# Shaping a nanobody against bacterial thioredoxin

How do you hold on to a surface that is oily in one place and charged in the next? That was the problem posed by this site on bacterial thioredoxin. Built mostly from loops, it mixed a tryptophan and aliphatic side chains with arginines, aspartates and exposed backbone.

Here was the target: MKAISNNTEFEQIIAGEKPVVLDFYADWCGPCRALLPVLEAVETDYAEHIVVAKVNVDQNPELAAKFGVRSIPAVYLMKNGAVVDQFTGVQGRPEINKRIDHLISADIDNTSKLNIMPH

And here was the starting nanobody: EVQLVESGGGLVQPGGSLRLSCAASGFTFSDYYMSWVRQAPGKGLEWIGEIETDGTTYYNPSLKSLVTISRDNSKNTLYLQMNSLRAEDTATYYCMAFIIDEEGNVELDFYWGQGTTVTVSS

Every structure and binding outcome here came from computational prediction, and none was measured. Residues are numbered sequentially along each chain, without an antibody numbering scheme. Each variant was built on, and compared with, the best design so far, which I'll call the reference.

## E107S and F110N

Introduce E107S and F110N in CDR3, and what you got was a predicted improvement in binding. Position 107 only grazed target R70 and S71 either way, while N110 gave up most of phenylalanine's contact with target W28. Among other shifts, binder I100 and V106 gained contact with target P31, so perhaps the loop settled differently. Neither mutation could be credited alone, and both entered the reference.

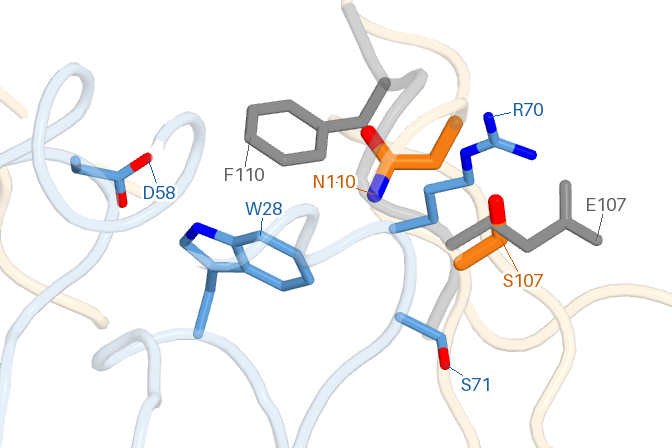
F110N and E107S, with old side chains in gray, new ones in orange, and target W28, D58, R70 and S71 in blue. Here and below, any dashes link polar atoms that lie close in one sampled model; some don't hold up in repeat predictions, and the text doesn't count them.

## M96T and L108G

Carrying M96T and L108G in CDR3, the binder was predicted to bind far less readily. Both original side chains had rested against target W28, and L108 also met V69, R70 and I72. The variant could not be placed reliably on the target, so blaming lost hydrophobic surface was only an inference.

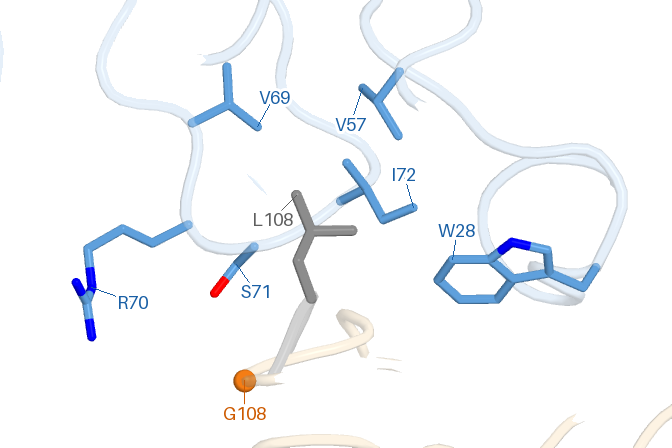
L108G beside target W28, V69, R70 and I72.

## E50Y and E103L

Had the binder taken on E50Y and E103L, the expected result would have been weaker binding. In CDR2, position 50 traded a salt bridge to target R33 for contact with G30. In CDR3, position 103 lost its backbone hydrogen bond to target V90. Either mutation could have been responsible, and neither was kept.

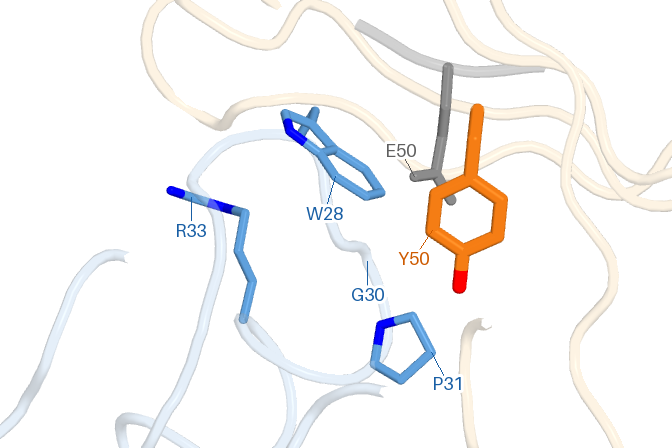
E50Y near target G30 and R33.

## E50R

Introduce E50R, and you got essentially no shift in predicted binding. The salt bridge to target R33 disappeared, and the new arginine merely brushed target G30. That suggested the bridge was worth little on balance, as often happens when water competes for surface charges. The reference kept E50.

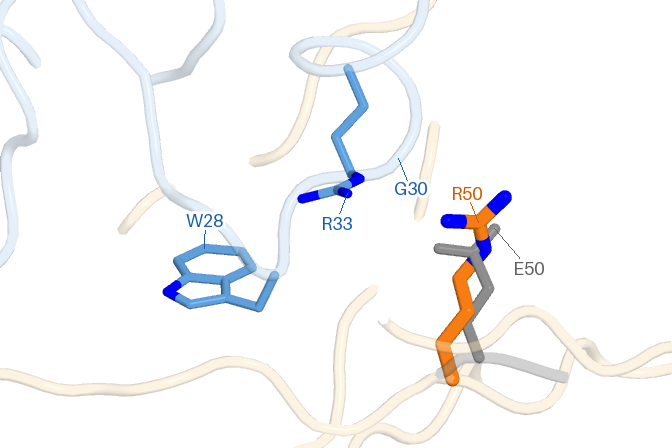
E50R with target W28, G30 and R33.

## L108V

With L108V, the modelled binder engaged its target less readily. Valine preserved the backbone hydrogen bond to target R70 and the packing against R70 and I72, but lost W28 and V69. One carbon shorter, it apparently could not span this hydrophobic patch, and leucine stayed.

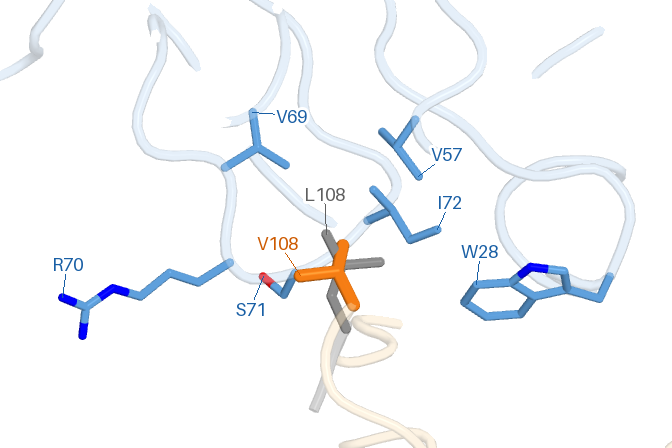
L108V among target W28, V69, R70 and I72.

## E103Y and N105T

Had the binder acquired E103Y and N105T, the predicted result would have been better binding. Y103 lost the backbone hydrogen bond to target V90 and made only glancing contact. Nearby in CDR3, asparagine's hydrogen bonds to target T88 and the G89 backbone gave way to threonine packing against T88. Those contacts did not readily explain the gain, but the pair was carried forward.

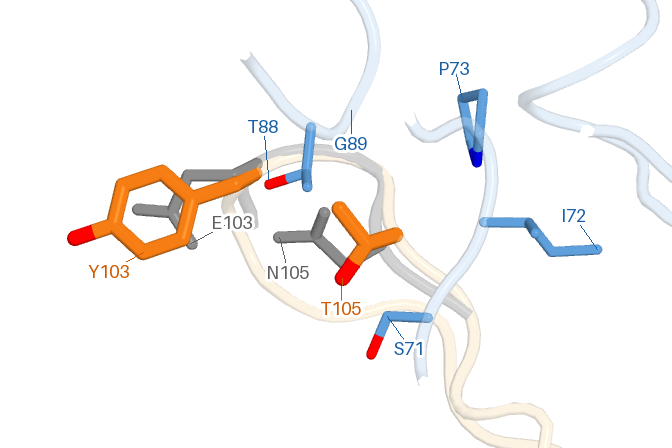
N105T and E103Y with target I72, T88 and G89.

## Y103G and L108F

Bring in Y103G and L108F, and you got a decline in computed binding. Position 103 remained at the fringe of the interface. F108 retained most of leucine's contacts but missed target W28. The flat ring may have fitted poorly, or glycine may have loosened the loop; the reference stood.

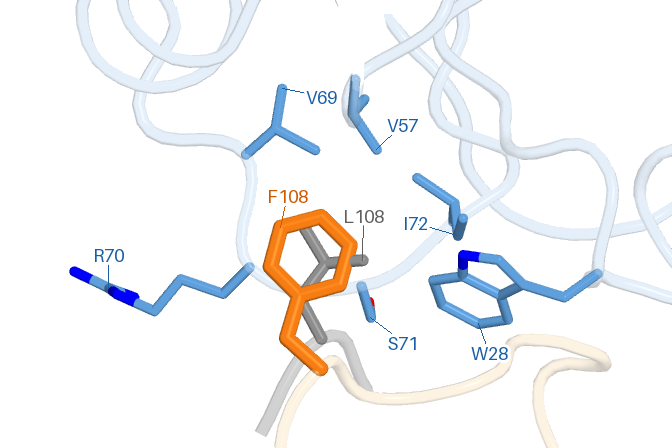
L108F beside target W28, V57, V69, R70 and I72.

## T105W and L108I

Bearing T105W and L108I, the binder was expected to bind much less readily. Tryptophan kept contact with target T88 and added S71. Isoleucine held R70 and I72 but lost W28, V57 and V69. That echoed valine, suggesting that branching beside the backbone suited position 108 poorly, although tryptophan's bulk may have contributed. Both were set aside.

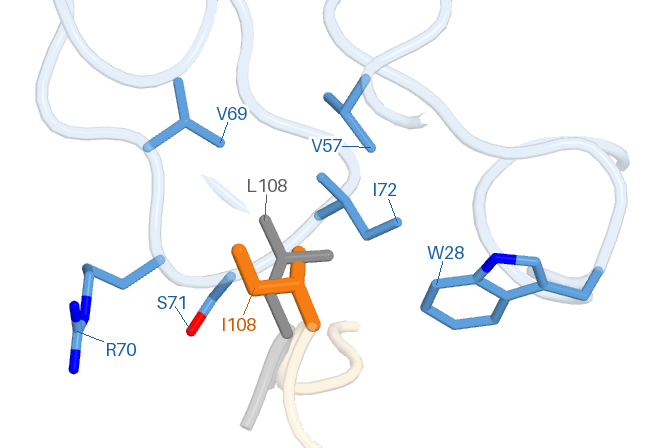
L108I amid target W28, V57, V69, R70 and I72.

## M96T

Had the binder taken on M96T alone, the modelled result would have been weaker binding. Methionine had reached target W28, whereas threonine made no lasting target contact. Binder F98 picked up contact with W28 as binder V37 lost it. Methionine's long, flexible side chain seemed the better way to reach that ring, and it stayed.

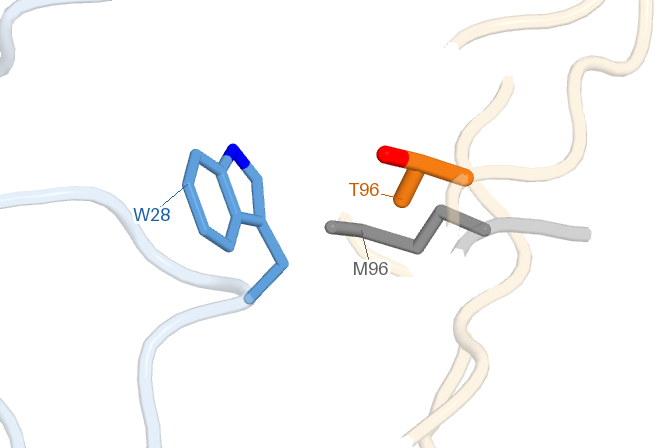
M96T next to target W28.

## V106Y

Introduce V106Y in CDR3, and what you got was a predicted drop in binding. Tyrosine kept valine's backbone hydrogen bond to target I72 and its packing against W28 and P31, and added C29. However, binder I100 lost target P31, and binder L45 lost target D58. The larger ring may have disturbed the surrounding fit, and valine remained.

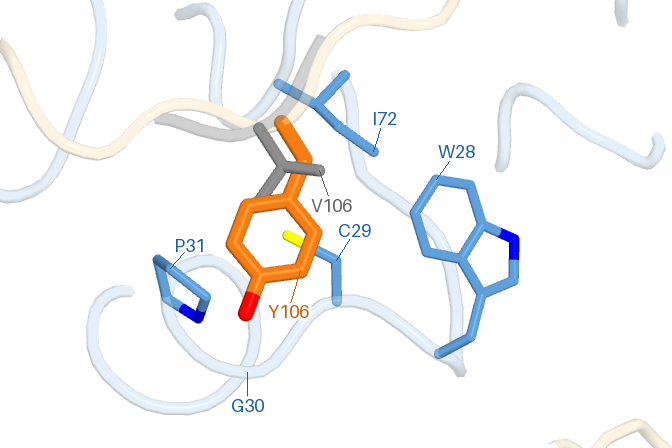
V106Y with target W28, C29, P31 and I72.

## T105H

With T105H, the binder was predicted to engage far less readily. Where threonine had simply leaned on target T88, histidine added a hydrogen bond to it and contact with G89. Elsewhere, binder L45, I100 and L108 lost target D58, P31 and V57, respectively. Accommodating the ring plausibly cost more than it returned, and the reference was unchanged.

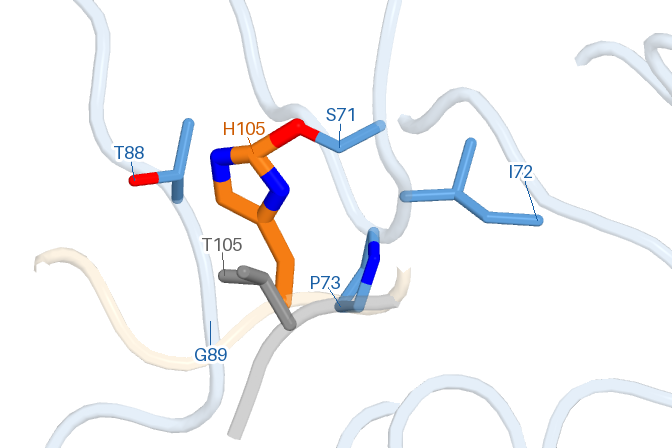
T105H near target T88 and G89.

## L108H

Had the binder adopted L108H, the computed result would have been a large loss of binding. Leucine had spanned target W28, V57, V69, R70 and I72; with histidine, no trustworthy arrangement of the complex emerged. A polar ring presumably suited this oily patch badly, and it was not kept.

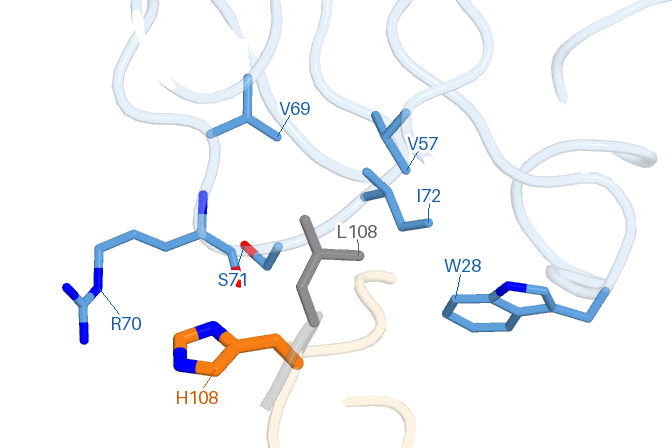
L108H alongside target W28, V57, V69, R70 and I72.

## T105D

Put in T105D, and you got a steep decline in predicted binding. Aspartate kept contact with target T88, added S71 and I72, and hydrogen-bonded to T88 and the G89 backbone, while binder L108 lost target V57. One possible reason was the cost of stripping water from a charge with no salt-bridge partner. Threonine stayed.

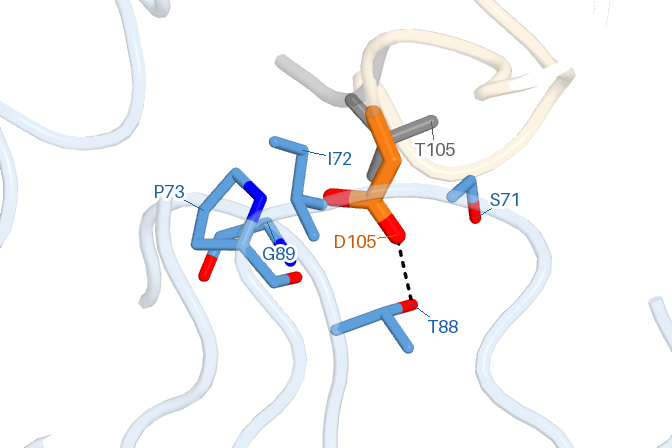
T105D among target S71, I72, T88 and G89.

## S35F and Y103K

Given S35F and Y103K, the modelled binder bound much less readily. In CDR1, serine had only skimmed target W28; phenylalanine pressed against it, and binder V37 lost its contact there. K103 remained peripheral, while binder D109 gained a salt bridge to target R70. Crowding around W28 was plausible but could not be separated from lysine's effect, and neither mutation was retained.

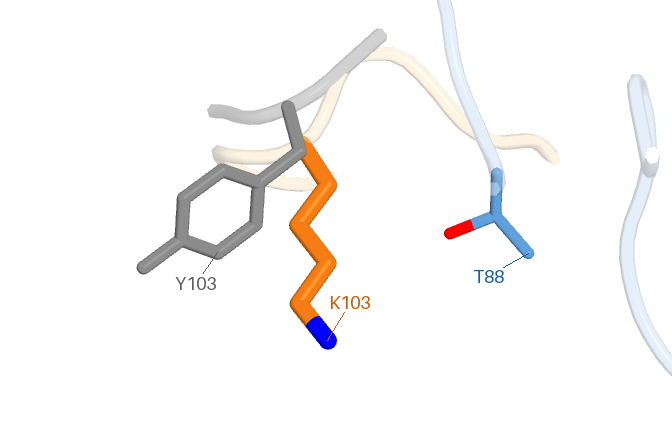
Y103K near target T88.

## F98Y

Had the binder taken on F98Y in CDR3, the expected result would have been improved binding. Phenylalanine had made no consistent target contact. Tyrosine met target W28, which binder V37 released, and hydrogen-bonded to the target's G30 backbone. The added hydroxyl probably anchored the ring, and this variant became the reference.

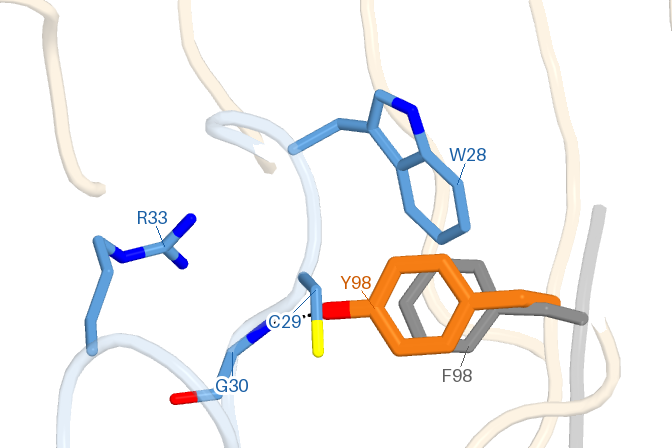
F98Y beside target W28 and G30.

## Y58D

Introduce Y58D in CDR2, and you got a gain in predicted binding. Tyrosine had hardly reached target R33, whereas aspartate formed a salt bridge with it. Here, unlike at position 105, the new charge had a partner, which likely explained the benefit. The mutation was kept.

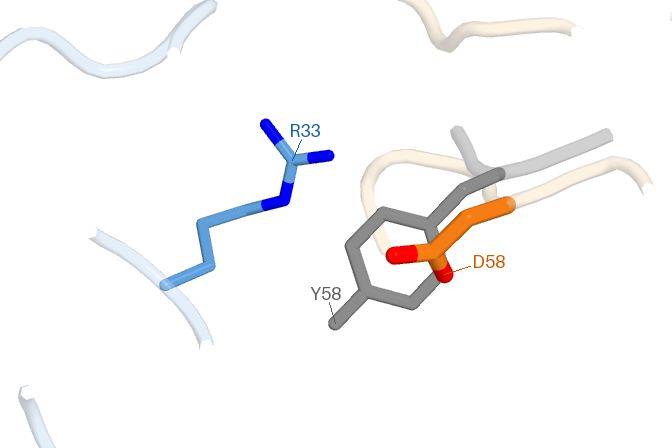
Y58D with target R33.

## What this target asked of a binder

The best design overall carried Y58D, F98Y, E103Y, N105T, E107S and F110N. It was predicted to bind far better than the start, with a confidently modelled interface.

Its sequence was: EVQLVESGGGLVQPGGSLRLSCAASGFTFSDYYMSWVRQAPGKGLEWIGEIETDGTTDYNPSLKSLVTISRDNSKNTLYLQMNSLRAEDTATYYCMAYIIDEYGTVSLDNYWGQGTTVTVSS

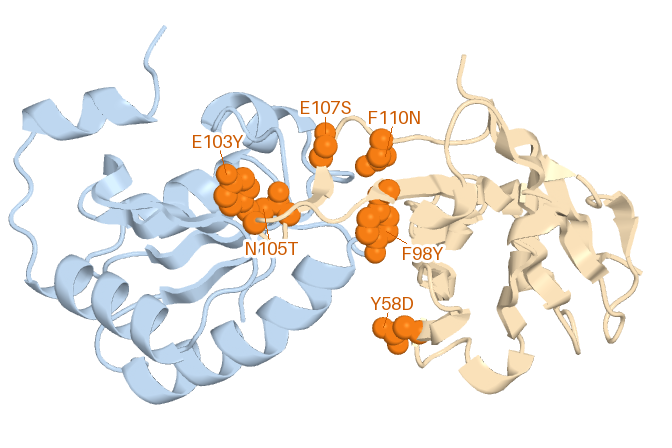
The final complex, with the target in pale blue, the binder in pale orange, and side chains that differ from the start as orange spheres.

So what did the predictions favor? At the center, they favored hydrophobic cover for target W28, supplied by binder M96, V106 and L108 together with framework W47 and W112. Position 96 did better with methionine's reach, position 106 with compact valine, and position 108 with leucine. Binder V106 and L108 also paired their backbones with target I72 and R70.

Around that core, they favored a tyrosine at binder position 98 to meet the target's G30 backbone, an aspartate at binder position 58 facing target R33, and a small, neutral threonine at 105 against target T88. Binder position 50 tolerated a charge reversal, and position 103 was never changed alone.

They disfavored shortening 96, enlarging 106, putting a ring or a negative charge at 105, and every replacement tried at 108. Several of those variants added contacts and still fared worse, so a new contact was worth judging only alongside what happened to the rest of the interface.